# A nanobody against a bacterial helix-turn-helix protein

The surface covered by this nanobody was largely helical, with a short strand and loops alongside, and it mixed hydrophobic side chains with lysine and arginine. It belonged to a bacterial HTH cro/C1-type domain-containing protein.

Target sequence: MKDLNVAIDINKGMLGVINDMNELNFVDGIKTLNKLYGVTLKALARHTGINYSTLRCMCNTEDKCISNANCREAIQNLKVIYISK

Starting nanobody: QVKLEESGGGSVQAGGSLRLSCAASGHTYRILSMGWFRQVPGKEREGVARINTDDGDTWYADSVRDRFTISQDNAKNTVYLQMNSLKLEDTAIYYCTLVMAVGEDDADYVDVWGQGTQVTVSS

Structure prediction before any mutation:
């Protein structure tokens, strides 16, 4: 069986993290995607619309650094990218 | 073609230890991180540990924190997972994984997966 199917299974694991994200656990979700699942901060910046420096700030300071409305928008953007249709 | 070769799996009694190894070869791009996932049949694969290969920063799932340690060889294409104080719920297939940049910008990356190695913890 090809590595593509294994990669699809990994995406399912990340989907659990993304599906559980909300305004209260946003930083923990971002850190988990980056530091446990290996999604780069630059990929997260591209996919969420949050600039790279803000994401680095979140990961280094534990401060969310953006509004709840922007968190919800970022979470929705992640869902569009990683959770197809 | 990048390959990951896992070793070190096997059977052990609860409370015991195992050390998993994973060697990467054949890569043509910069490796950004390496890590371990595990899967119990019938359940979703879960992240276990990851190490950033540049600075050695490590992260663990809460379920294994303080019992498992990820490390890397100074030659850098090999990572290890030291599993101490093993519990019955640690029984799973353990997969090595790596993330590598496929260009100058880390936004474009691929992940590669090993075939998995069985770890069985018995009482």
């Amino acid at each position: 069986m090809k590595d593509l199917n294994v990669a699809i299974d990994i995406n399912k694991g990340m989907l659990g993290v993304i599906n559980d994200m909300n305004e209260l656990n946003f930083v923990d979700g971002i850190k988990t995607l980056n530091k446990l699942y290996g999604v780069t901060l630059k990929a997260l910046a591209r996919h969420t619309g949050i600039n790279y420096s803000t994401l680095r700030c979140m990961c280094n300071t534990e401060d969310k650094c953006i509004s709840n409305a922007n968190c919800r928008e970022a979470i929705q953007n992640l869902k569009v990218i990683y959770i197809s249709k | 073609q990048v390959k990951l070769e896992e070793s070190g799996g096997g059977s052990v009694q609860a409370g015991g230890s195992l050390r998993l190894s994973c060697a990467a070869s054949g890569h043509t791009y910069r490796i950004l991180s390496m890590g371990w996932f595990r899967q119990v049949p019938g359940k979703e694969r879960e992240g276990v540990a990851r190490i950033n290969t540049d600075d050695g920063d490590t992260w663990y799932a809460d379920s294994v924190r303080d019992r498992f340690t990820i490390s890397q060889d100074n030659a850098k294409n090999t990572v290890y997972l030291q599993m101490n104080s093993l519990k019955l719920e640690d029984t799973a297939i353990y997969y090595c994984t790596l993330v590598m940049a496929v260009g100058e910008d880390d936004a474009d990356y691929v992940d590669v997966w090993g075939q998995g190695t069985q770890v069985t913890v018995s009482s």

Every structure and outcome here was computed, and nothing was measured. Residues are numbered sequentially along each chain, rather than by an antibody scheme. All mutations were in the nanobody, and each step was compared with the current lead, initially the starting design.

## 1. D106->Y

D106->Y was computed to be strongly unfavorable. In CDR3, the backbone of D106 had hydrogen-bonded to target T40, but the variant could not be placed reliably. A bulky ring may have disturbed the loop that presented this backbone.

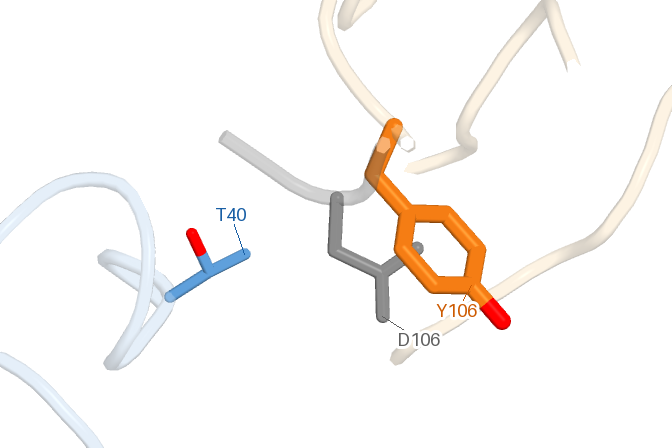
D106->Y is overlaid on the earlier pose near target T40, with the old side chain gray, the new one orange and target residues blue. Each close-up shows one of several predicted models, with close polar atoms joined by dashes; the discussion ignores those that don't recur across predictions.

## 2. R50->P/V99->R

R50->P/V99->R made binding far less likely, by the model. R50 in CDR2 had lain along target residues 35 to 38, hydrogen-bonding to the L36 backbone, while V99 in CDR3 touched target G38. No dependable complex emerged. Proline could not supply that bond, and arginine may have crowded the glycine.

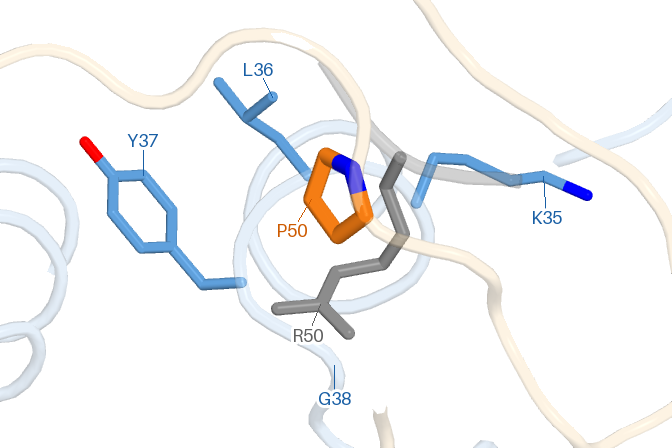
R50->P is shown with target K35, L36, Y37 and G38.

## 3. D108->L

With D108->L, a much weaker binder was expected. D108 in CDR3 had formed a salt bridge with target R46. Leucine offered no counter-charge, which may explain why the pose became uncertain.

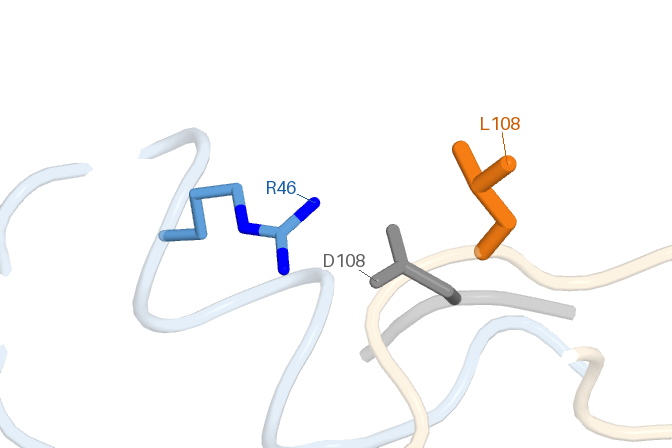
D108->L is laid onto the earlier pose beside target R46.

## 4. D106->E/D108->E

D106->E/D108->E was computed to be unfavorable. Both charges survived, but the contacts with target T40 and R46 could no longer be assigned with confidence. Side-chain length may have mattered at either position.

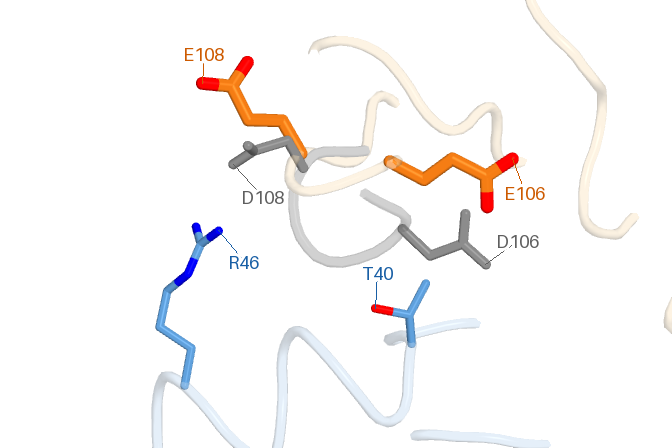
D106->E/D108->E is overlaid on the earlier pose with target T40 and R46.

## 5. D57->S/V99->I

The model rated D57->S/V99->I much less likely to bind. Serine gave up the salt bridge between CDR2 and target K35, while isoleucine added bulk opposite target G38. Either could have caused the poorly defined pose.

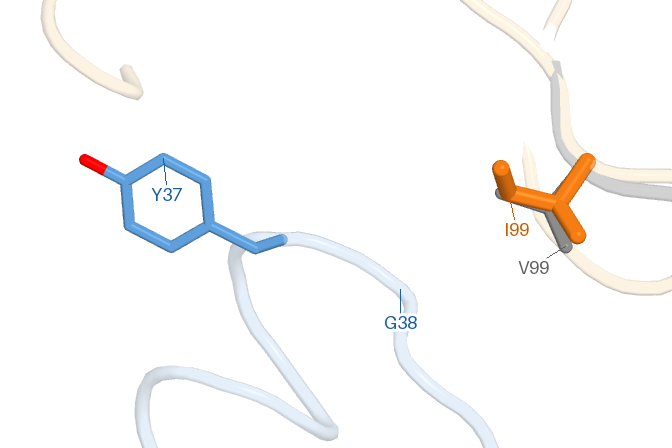
V99->I is laid onto the earlier pose near target Y37 and G38.

## 6. A101->P/A107->P

A101->P/A107->P was expected to weaken binding greatly. A107 had rested against target K42, whereas A101 had no consistent partner. The prolines may have forced CDR3 out of shape, since no convincing arrangement was found.

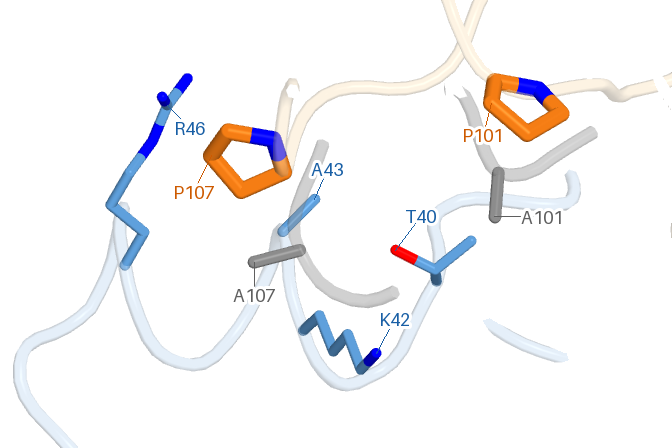
A101->P/A107->P is shown with target T40, K42, A43 and R46.

## 7. A107->Q

A107->Q alone was computed to be highly unfavorable. Replacing the methyl group beside target K42 with a long polar side chain left the docking unresolved, suggesting that a compact residue suited this spot.

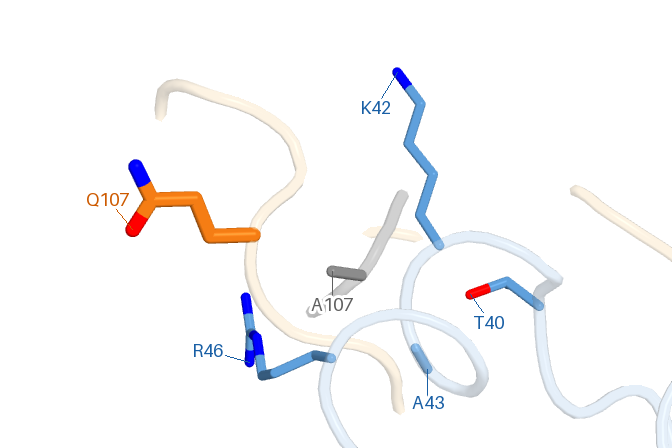
A107->Q is overlaid on the earlier pose among target T40, K42, A43 and R46.

## 8. A107->T/Y109->L

A weaker binder was expected from A107->T/Y109->L. Threonine introduced branching near target K42, and leucine removed the CDR3 ring that had covered target V39, T40 and A43. The pose was unreliable, and the two effects could not be separated.

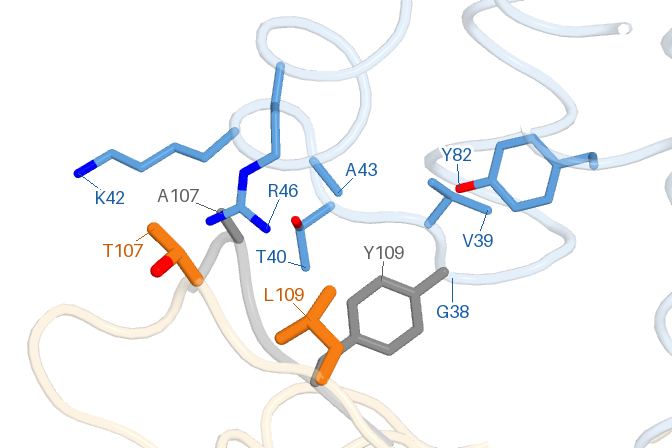
A107->T/Y109->L is laid onto the earlier pose near target V39, T40, K42 and A43.

## 9. D106->E/Y109->F

D106->E/Y109->F was more likely to bind, by the model, and became the current lead. The nanobody shifted, and E106 hydrogen-bonded to target T40. F109 nestled against target V39, A43 and Y82, and its backbone paired with that of target strand residues A7 and D9. Losing the hydroxyl plausibly let the ring settle into a nonpolar site.

Elsewhere, L32 in CDR1 gained target T40, framework F37 gained target L36, and A107 moved from target K42 to A43. R50 and W59 lost contact with target K35 and K31, respectively.

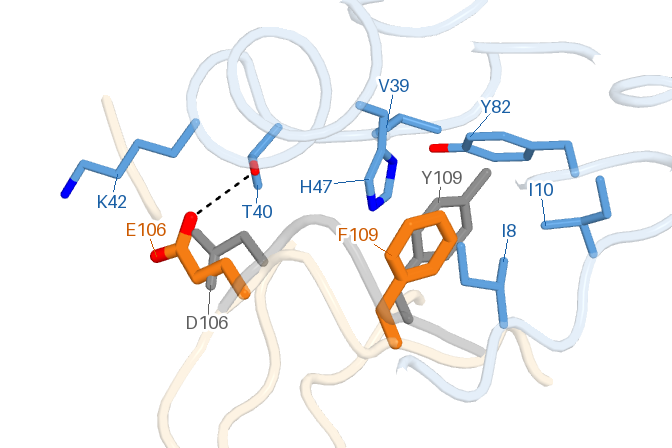
D106->E/Y109->F is shown with the old binder laid onto the new pose, near target V39, T40 and Y82.

## 10. L32->A/E106->W

Binding became far less likely, by the model, with L32->A/E106->W. Both original residues had touched target T40, and the variant lacked a trustworthy pose. The result fitted a dislike of large rings at 106, although the shortened leucine could also have been responsible.

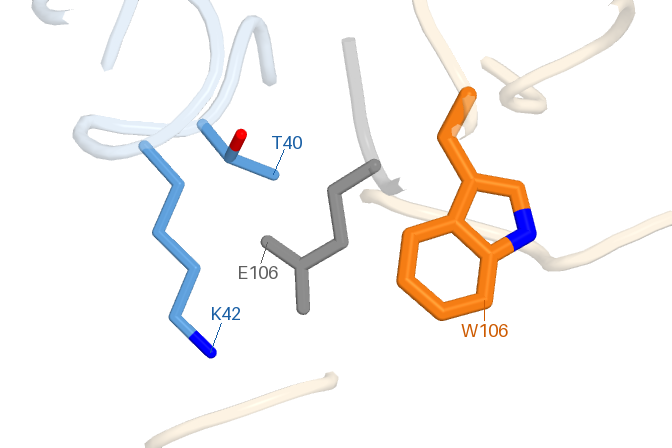
E106->W is shown beside target T40 and K42.

## 11. D111->F

D111->F was expected to be a stronger binder and was carried forward. D111 in CDR3 had touched target I10 and M14 and hydrogen-bonded to target N11, but it sat near the like charge of target D9. In a shifted pose, F111 leaned on target I10 and Y37, while R50 stopped packing against target L36. Relieving repulsion and covering hydrophobic surface probably outweighed the lost contacts.

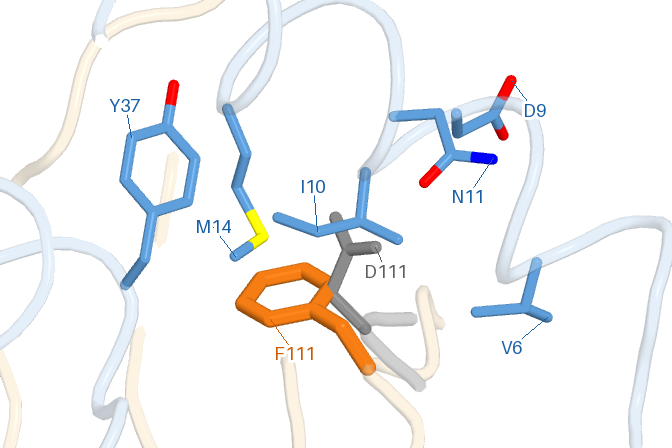
D111->F is shown among target D9, I10, N11, M14 and Y37.

## 12. V99->D/A107->P

V99->D/A107->P was computed to be very unfavorable, and the complex was ill-defined. Aspartate put a charge where valine had met target G38. A107 had by now fitted against target A43, R46 and H47, with a backbone hydrogen bond to H47, an arrangement that proline may have distorted.

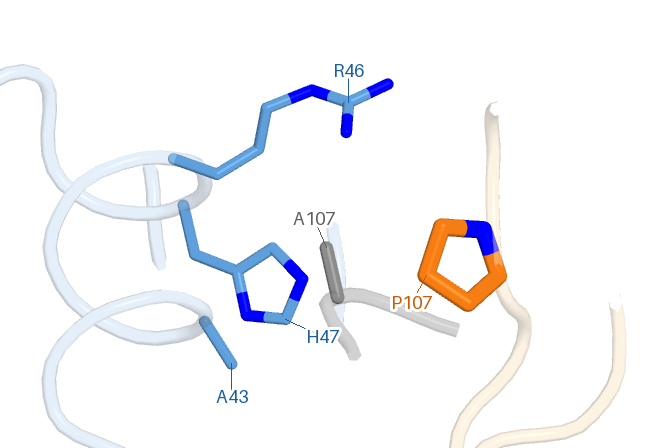
A107->P is overlaid on the earlier pose with target A43, R46 and H47.

## 13. A107->Y/F111->E

A107->Y/F111->E was expected to give a far weaker binder. Y107 kept the backbone bond to target H47 and touched target K42 and R46, but nanobody D105 lost its salt bridge to R46. E111 hydrogen-bonded to target N11 instead of covering I10 and Y37, probably a poor exchange so near acidic target D9.

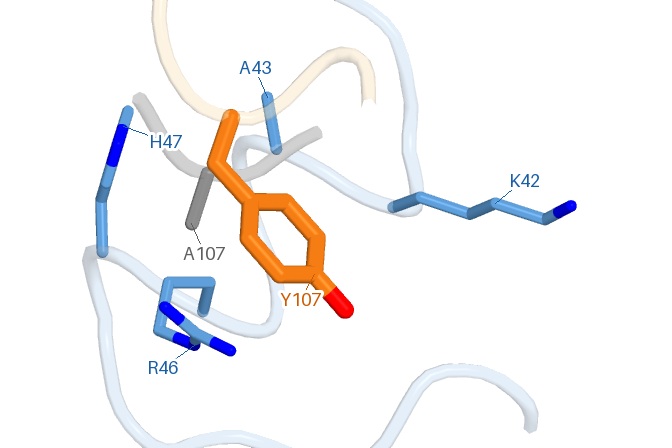
A107->Y is shown with target K42, A43, R46 and H47.

## 14. E104->D/E106->D

E104->D/E106->D left the modelled likelihood of binding essentially unchanged, so the current lead was retained. Position 104 had no regular partner, and D106 reproduced the glutamate's contacts with target T40 and K42. Nanobody F109 and V110 gained contacts with the target strand, without evident benefit. Either acid seemed acceptable at 106, pointing to Y109->F as the likelier source of the gain in step 9.

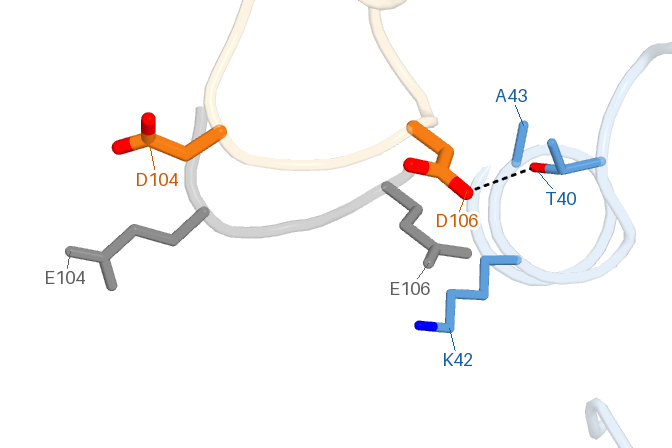
E104->D/E106->D is shown near target T40, K42 and A43.

## 15. Y29->R/R50->D

The model judged Y29->R/R50->D much less likely to bind and found no secure pose. Y29 in CDR1 had no lasting target contact. R50 had touched target Y37 and donated a hydrogen bond to the target L36 backbone, which aspartate could not do, making R50->D the more plausible cause.

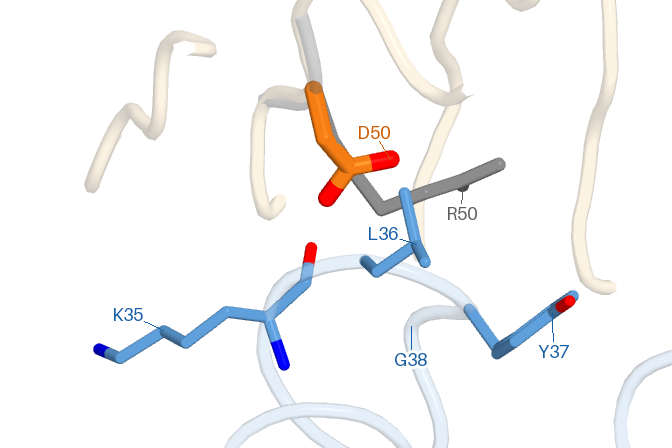
R50->D is laid onto the earlier pose along target K35, L36, Y37 and G38.

## 16. F111->K

F111->K was computed to be sharply unfavorable. A flexible, charged side chain replaced the ring against target I10 and Y37, and the pose became doubtful. Since a positive charge did not help, the benefit of phenylalanine probably went beyond removing an acid.

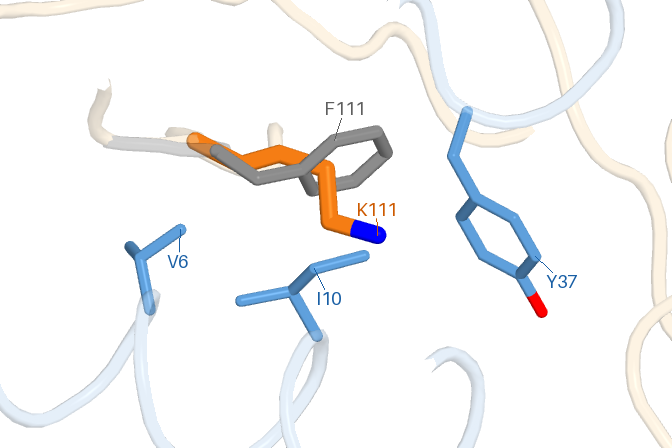
F111->K is overlaid on the earlier pose near target V6, I10 and Y37.

## 17. L32->F/F111->Y

Much weaker binding was expected for L32->F/F111->Y. F32 still touched target T40, but the pose shifted and E106 lost its hold on that threonine. Y111 contacted target Y37 and hydrogen-bonded to its backbone, yet left target I10. Either the larger CDR1 residue or the added hydroxyl might have displaced the nanobody.

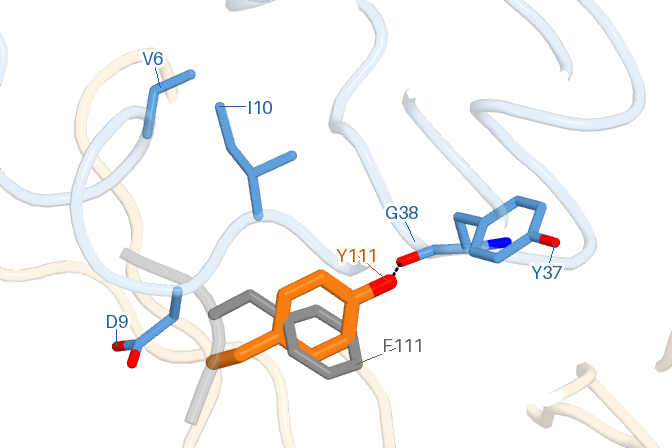
F111->Y is shown with target V6, D9, I10, Y37 and G38.

## 18. N52->M/V102->I

N52->M/V102->I was computed to be favorable and became the current lead. Neither original residue had consistently reached the target. M52 in CDR2 now lay over target G38 and T40, and I102 in CDR3 met target A7. Nanobody S33 gained a hydrogen bond to the target G38 backbone, and F109 reached target H47. The larger nonpolar side chains may have filled gaps, though neither was tested alone.

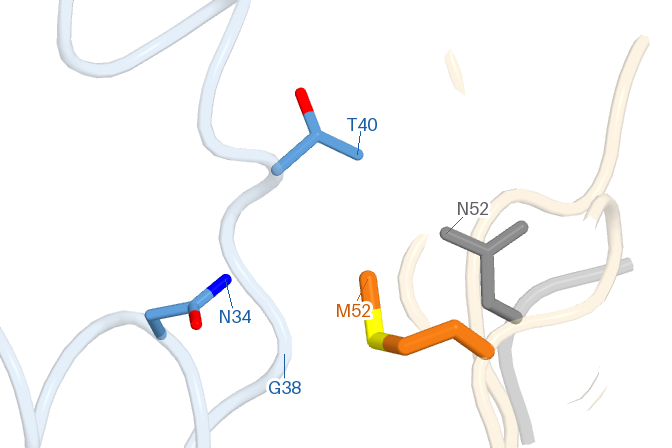
N52->M is shown near target N34, G38 and T40.

## The final design

The best design carried N52->M/V102->I/D106->E/Y109->F/D111->F. It was far more likely to bind than the start, by the model, although its interface was predicted with only moderate confidence.

Final nanobody: QVKLEESGGGSVQAGGSLRLSCAASGHTYRILSMGWFRQVPGKEREGVARIMTDDGDTWYADSVRDRFTISQDNAKNTVYLQMNSLKLEDTAIYYCTLVMAIGEDEADFVFVWGQGTQVTVSS

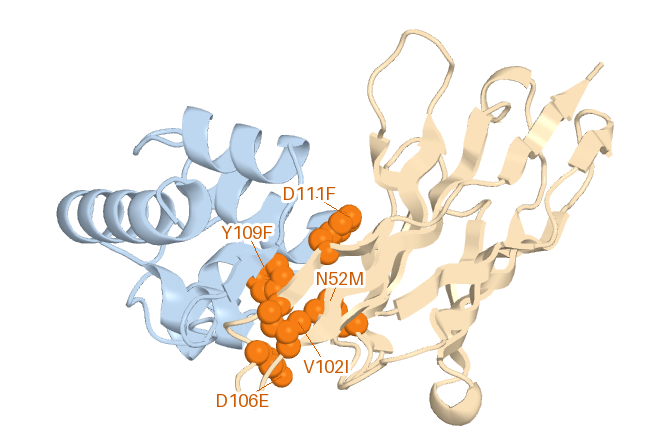
The final complex shows the target in pale blue, the nanobody in pale orange and the changed side chains as orange spheres.

## What the target asked of a binder

The predictions favored phenylalanine at nanobody positions 109 and 111. Their backbones paired with the target strand at A7 and D9, while their rings covered hydrophobic surface including target I10, M14, Y37, V39 and Y82. Nonpolar reach at nanobody positions 52 and 102 was favored as a pair.

Acids suited the target's basic residues: nanobody D57 faced K35, D105 faced R46, and either acid at 106 lay by T40 and K42. Nanobody D108 also appeared important, at least in the starting pose.

The predictions argued against charge at nanobody position 111, bulky rings at 106 and replacing the small A107. They also supported keeping nanobody L32, R50 and V99 and avoiding new prolines, though that evidence came only from paired mutations.